# Designing a minibinder against a Bacillales RNA polymerase protein

The surface this binder covered was mostly helical, with hydrophobic and aromatic side chains lying among charged ones. It belonged to an RNA polymerase protein from Bacillales, of which the sequence here may be just one domain.

Target sequence: MDVIGRLKQKDEAALQWIMRQFGDELLRTAFLLLRDRYDAEEAVQDSFIQAFRHIEQLQDESKLRNWLIRIVVNRCRMKQRAWSWRRFLPSPRMEEMMGGFPTPGPEEKLLTKWRNEGLSQAIHRLKYIYRESITLYYFNEMSVSDIAGYLQLSENTVKARLARGRQQLQQMLEQEELDAKNRTAFD

The starting design was a three-helix minibinder of 67 residues: MAEIFRRIQEADRENPGSEEALLAALKLAIVIDIMLEQEPDPGSPRARSLRRLRRETKRFIRDFKRR

The two are predicted to dock like this:
Amino acid sequence: MDVIGRLKQKDEAALQWIMRQFGDELLRTAFLLLRDRYDAEEAVQDSFIQAFRHIEQLQDESKLRNWLIRIVVNRCRMKQRAWSWRRFLPSPRMEEMMGGFPTPGPEEKLLTKWRNEGLSQAIHRLKYIYRESITLYYFNEMSVSDIAGYLQLSENTVKARLARGRQQLQQMLEQEELDAKNRTAFD
Amino acid sequence: MAEIFRRIQEADRENPGSEEALLAALKLAIVIDIMLEQEPDPGSPRARSLRRLRRETKRFIRDFKRR
């Protein structure tokens, strides 16, 4: 019996299997969209609850991954709309959530500097519509056609959002590199 | 850019599944696309090298997620 059939029978072991297979990808997707690790974890938990309740909508096991991604993106949209009246969300805590201090060594310094100048922060500074497209395209590896279908946009609109998002990310990363050089030169 | 990808692979081998390697690979994929958009000749040796590196980087991200 396939995992969809077992999940339709409300088999908890099938749900746990799906959570193990897809949970990390969904969590990383939600974190890129929402900034707050707690909100991302909640969005993923809600997504698996929604999947369990609505599994009859899915006929084809090969579409399970993309269906789960759609659910978590919808949960993230709902939480993002709530952010404007929750100004106390700790965006400065992102560095603590993303990891520790750089370790010594030239190779580690290069990789850490590359990461710490700091793709997550740049993505989180994008408007949500650009952040969605960038995340789905680069992290979730969805085609422009798939993204257009999920977001109910034309492919040209998705391409434009990707180009605009890349342009804004480039500007942010270049500014952070300049700022890092200034800090290194003094202090 | 090829050196950055090689170091991403080394970091992943030393600490498999780390967010550091994944985020570095995502940044590299984005930067490659930016460079390709700025390349005036899509048939140039530089454009071909960037597209090869883009494919390798995307494969790394896909394989990373499947672990």

Each mutant was made from the running best and compared with it, and every mutated position is the binder's. All structures and binding effects here are computed estimates that only experiments could confirm.

1. The first mutant had glutamate in place of Ala11, aspartate in place of Glu19 and leucine in place of Lys27. One would expect it to bind more tightly than the starting design. Positions 11 and 19 had only grazed the target. Now Glu11 formed a salt bridge with target Arg115, while Asp19 paired with target Arg28 and Arg37 and rested against Phe31. On the second helix, Leu27 gave up lysine's hydrogen bond to the backbone of target Trp114 but packed against that residue and Leu169. Acids beside arginines and a hydrocarbon in a greasy patch both make chemical sense, though the binder also shifted and no single mutation can take the credit. This became the running best.

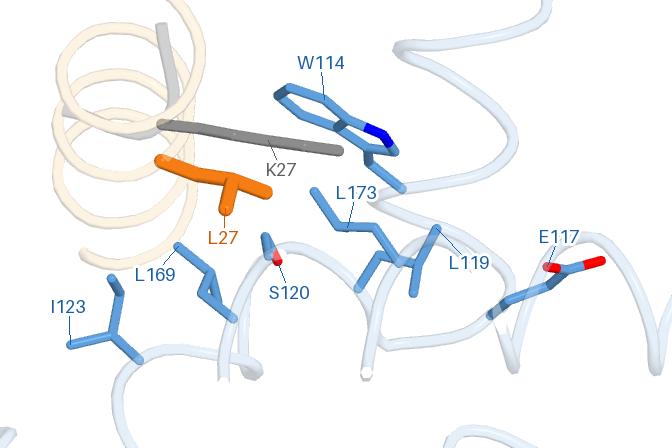
Leucine in place of Lys27 near target Trp114, Leu119 and Leu169, with the old side chain gray, the new one orange and target residues blue. Each close-up shows one of several predicted models, with close polar atoms joined by dashes; the text follows the consensus of the predictions, so the two can differ.

2. Taken on its own, lysine in place of Phe64 appeared to disfavor binding strongly. The phenylalanine, on the third helix, had lain against target Arg28, which the lysine scarcely reached, and binder Gly17 lost its hydrogen bond to the same arginine. An aromatic ring can pack against arginine, whereas a second positive charge is probably unwelcome there. Phe64 stayed.

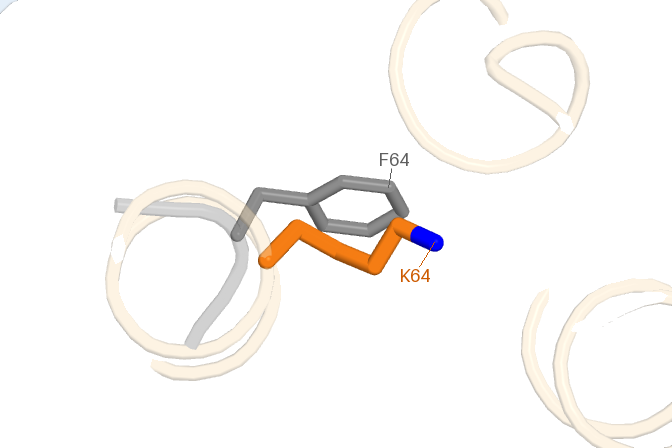
Lysine in place of Phe64, with the old binder overlaid on the new pose and no target residue near enough to draw.

3. The modeled complex suggested that aspartate in place of Glu3 left binding about the same. Glu3, on the first helix, had touched target Glu107 despite their like charges, and the shorter aspartate made no lasting contact. The lost packing and the relieved repulsion may both have been minor. The mutation was not kept.

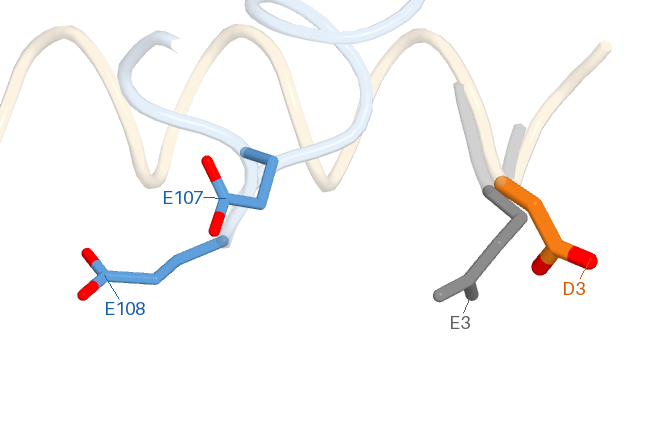
Aspartate in place of Glu3, with target Glu107 and Glu108.

4. Relative to the running best, glutamine in place of Arg62 together with leucine in place of Phe64 seemed to disfavor complex formation. Gln62 still hydrogen-bonded to target Glu141, but could not reproduce arginine's salt bridge. Leu64 made a backbone hydrogen bond to target Arg28 without the ring's packing. Either loss could have outweighed the salt bridge that binder Lys65 regained with target Glu25, and both mutations were dropped.

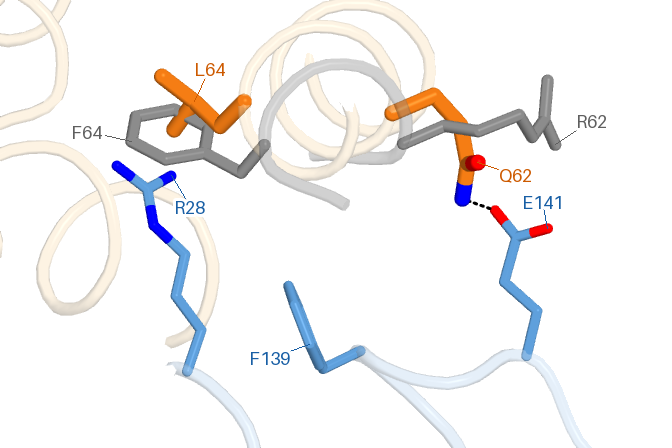
Glutamine in place of Arg62 and leucine in place of Phe64, with target Arg28, Phe139 and Glu141.

5. With proline in place of Arg62, one would expect weaker binding than for the running best. The salt bridge to target Glu141 disappeared, and the proline lay against target Arg28 as the binder shifted. Proline carries no charge and lacks the backbone hydrogen that a helix uses, so both the missing ion pair and a strained third helix were plausible causes. Arg62 stayed.

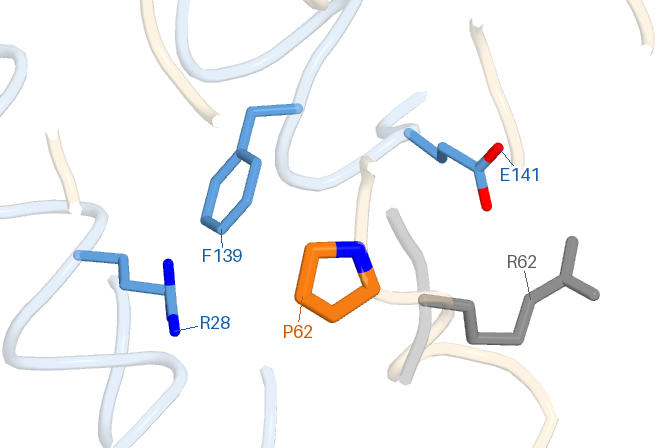
Proline in place of Arg62, with target Arg28, Phe139 and Glu141.

6. On its own, aspartate in place of Gly17 appeared to favor binding. The glycine, in the loop before the second helix, had made a backbone hydrogen bond to target Arg28, while the aspartate only brushed target Arg37. These contacts did not explain the gain, although extra negative charge near the arginines may have helped. This became the running best.

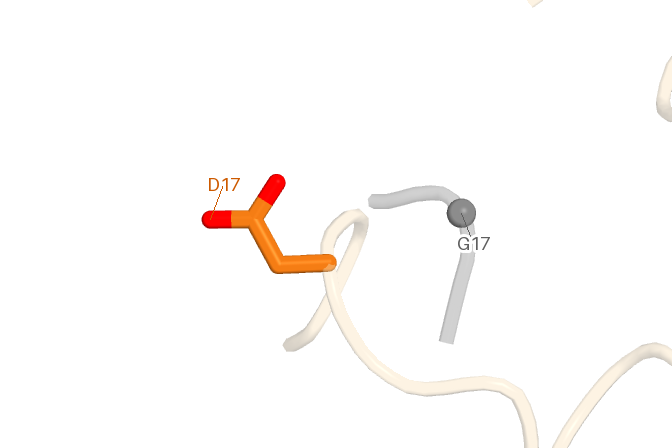
Aspartate in place of Gly17, with the old binder overlaid on the new pose and no target residue near enough to draw.

7. Next came lysine in place of Glu3, methionine in place of Gln38 and glutamate in place of Arg67, which the modeled complex suggested would loosen binding greatly. Positions 3 and 38 had little contact before or after. At the binder's C-terminus, Glu67 kept a backbone hydrogen bond to target Asp24 but lost the one to Arg28. The binder shifted, and its Ile4 and Leu27 left target Trp114. An acid beside Asp24 may have been unfavorable, but the effects could not be separated. None was kept.

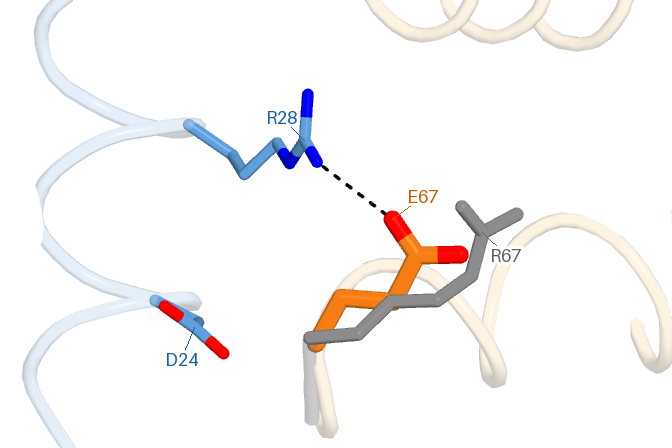
Glutamate in place of Arg67, with target Asp24 and Arg28.

8. Compared with the running best, leucine in place of Ala25 seemed to disfavor complex formation sharply. Neither side chain had a stable contact with the target, yet binder Ile4 and Leu27 lost target Trp114, and Ile4 moved onto target Leu173 and Glu177. The bulkier residue on the second helix may have crowded the binder's own fold and so disturbed the interface indirectly. Ala25 stayed.

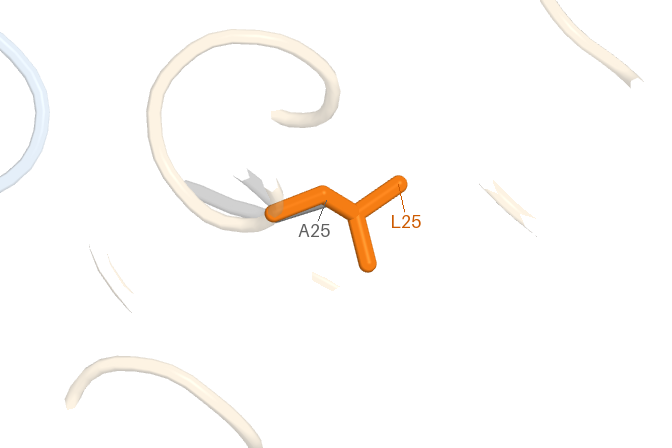
Leucine in place of Ala25, with no target residue near enough to draw.

9. A mutant with alanine in place of Leu27, isoleucine in place of Glu37 and tyrosine in place of Arg67 would be expected to bind more weakly. Leu27 had packed against target Trp114 and Leu119, whereas alanine only skimmed Ile123 and Leu169. Ile37 could not keep glutamate's salt bridge to target Arg166, and Tyr67 held its backbone hydrogen bond to target Asp24 but not to Arg28. The binder also shifted. An underfilled hydrophobic patch and a lost ion pair were both likely costs, and all three mutations were discarded.

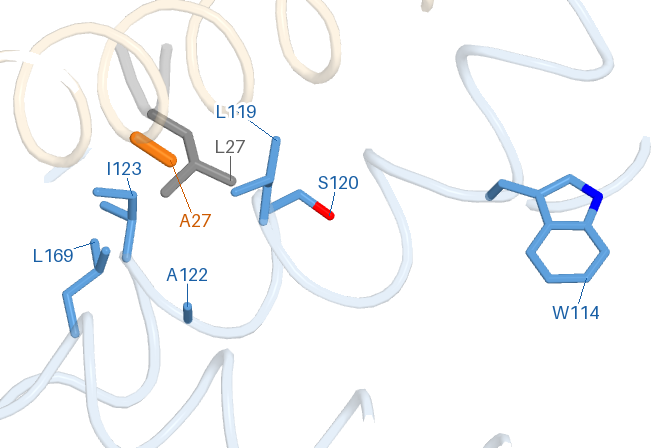
Alanine in place of Leu27, with target Trp114, Leu119, Ile123 and Leu169.

10. Taken together, alanine in place of Ile61 and proline in place of Arg67 appeared to disfavor binding heavily. Ile61, on the third helix, had packed against target Phe139, but the small alanine merely grazed Glu141. Pro67 lost the backbone hydrogen bonds to target Asp24 and Arg28 and only brushed Gln21. In the shifted complex, binder Asp19 also parted from target Phe31 and Arg37. The pair probably removed two supports from the binder's C-terminal end, and neither mutation was kept.

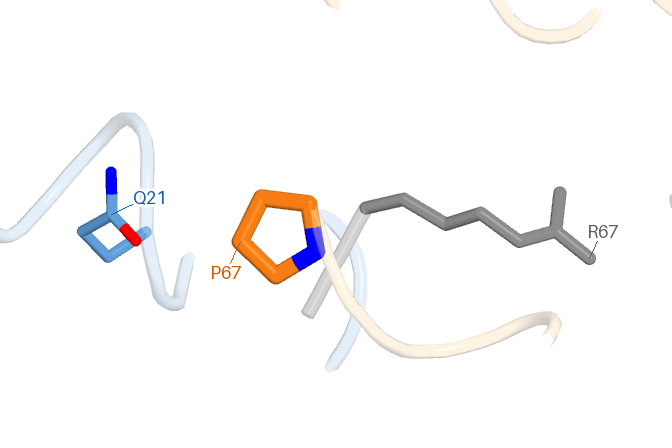
Proline in place of Arg67 near target Gln21, with the old binder overlaid on the new pose.

11. The model suggested that tyrosine in place of Leu22, valine in place of Ala24 and lysine in place of Arg62 loosened binding considerably. Leu22 had touched both target Arg28 and Phe139, while the larger tyrosine kept only Phe139. Val24 lost alanine's faint contacts with target Leu111 and Trp114. Lys62 still lay against target Glu141, but formed no salt bridge despite its charge. With the binder displaced as well, no one cause stood out. The running best was unchanged.

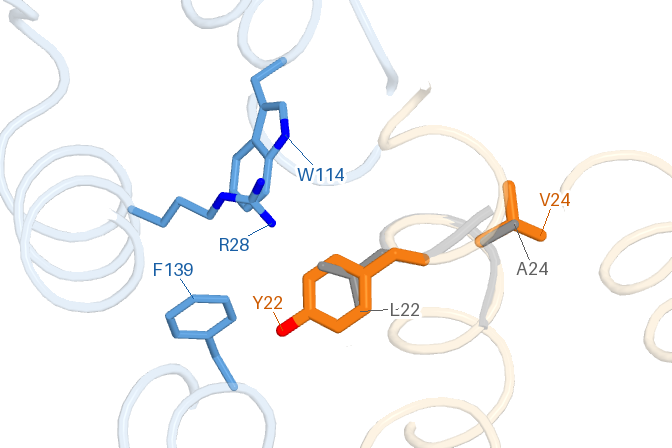
Tyrosine in place of Leu22 and valine in place of Ala24 near target Arg28, Trp114 and Phe139, with the old binder overlaid on the new pose.

12. Relative to the running best, phenylalanine in place of Leu26 seemed to disfavor complex formation. Leu26, on the second helix, had nestled among target Leu32, Ile123, Tyr138 and Phe139. The ring kept these and also reached Ile134 and Thr135, but binder Leu23 lost target His124, and binder Lys65 lost a backbone hydrogen bond to target Glu25. Leucine probably filled this pocket already, so extra bulk came at the expense of other contacts. Leu26 stayed.

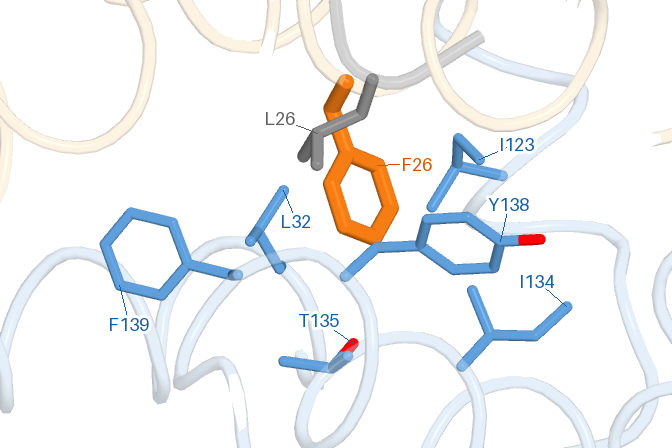
Phenylalanine in place of Leu26, among target Leu32, Ile123, Ile134, Thr135, Tyr138 and Phe139.

13. With isoleucine in place of Leu27 and glutamine in place of Lys58, one would expect tighter binding than for the running best. Ile27 kept target Leu119 and traded Trp114 for Ile123, Leu169 and Leu173, an aliphatic cluster that plausibly suited its branched shape. Lys58, on the third helix, had made no lasting contact, but glutamine hydrogen-bonded to the backbone of target Tyr138 and lay against Glu141. Binder Arg54 also settled onto Tyr138. Either mutation could have driven the gain, and both were carried forward.

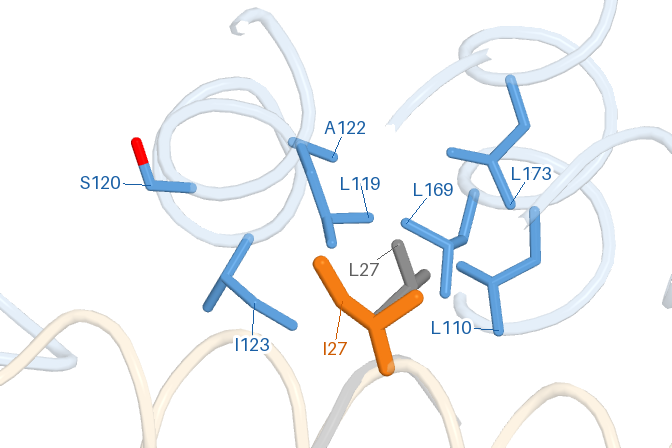
Isoleucine in place of Leu27, among target Leu119, Ile123, Leu169 and Leu173.

14. By itself, glutamate in place of Arg54 appeared to disfavor binding strongly. The arginine, on the third helix, had packed against target Tyr138, and the glutamate found no stable partner. As the binder shifted, its Leu22, Leu23 and Leu26 lost target Phe139, Ile123 and Tyr138, respectively. A long cationic side chain suits an aromatic ring, and reversing its charge may have unsettled the wider hydrophobic interface. Arg54 stayed.

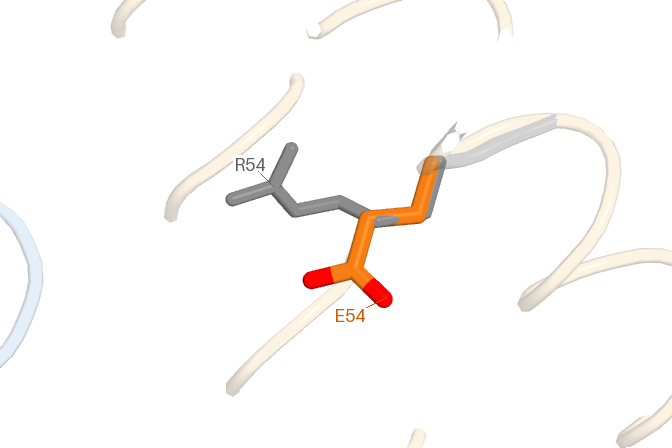
Glutamate in place of Arg54, with the old binder overlaid on the new pose and no target residue near enough to draw.

15. The modeled complex suggested that leucine in place of Ala29 made little difference to binding. Both residues packed against target Tyr138 from the second helix. Binder Ile27 gained target Ser120, while binder Arg54 lost Tyr138 and binder Lys65 lost target Asn140. The added bulk apparently rearranged contacts without improving them, and the mutation was not kept.

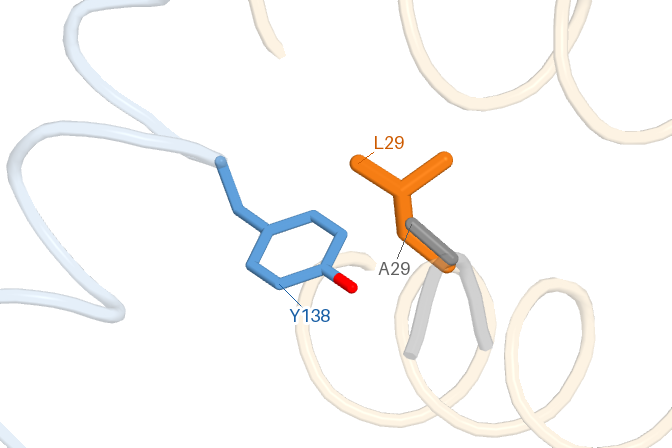
Leucine in place of Ala29, with target Tyr138.

The best design overall was mutant 13, which carried Glu11, Asp17, Asp19, Ile27 and Gln58. It was predicted to bind far better than the starting design, with a confidently modeled interface.

Final sequence: MAEIFRRIQEEDRENPDSDEALLAALILAIVIDIMLEQEPDPGSPRARSLRRLRRETQRFIRDFKRR

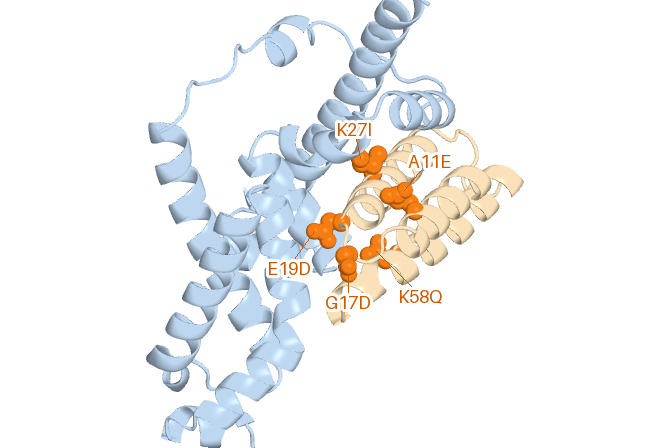
The final complex, with the target pale blue, the binder pale orange and side chains that differ from the start as orange spheres.

For this target, the predictions favored an aliphatic stripe along the binder's second helix, at positions 22, 23, 26, 27, 30 and 34. Leucine suited position 26 better than phenylalanine, beside target Tyr138 and Phe139, and the best design placed isoleucine at 27, among target Leu119, Ile123, Leu169 and Leu173. Acids flanked the stripe, with binder Asp19 facing target Arg28 and Arg37, Asp17 nearby, and binder Glu37 facing target Arg166.

On the third helix, the predictions favored Arg54 against target Tyr138, Arg62 paired with target Glu141, and Phe64 against target Arg28. Binder Gln58, Ile61 and Arg67 added hydrogen bonds or packing, though none was tested alone. The changes predicted to be worth avoiding were extra bulk at binder positions 25 and 26, an acid at 54, proline at 62 and lysine at 64.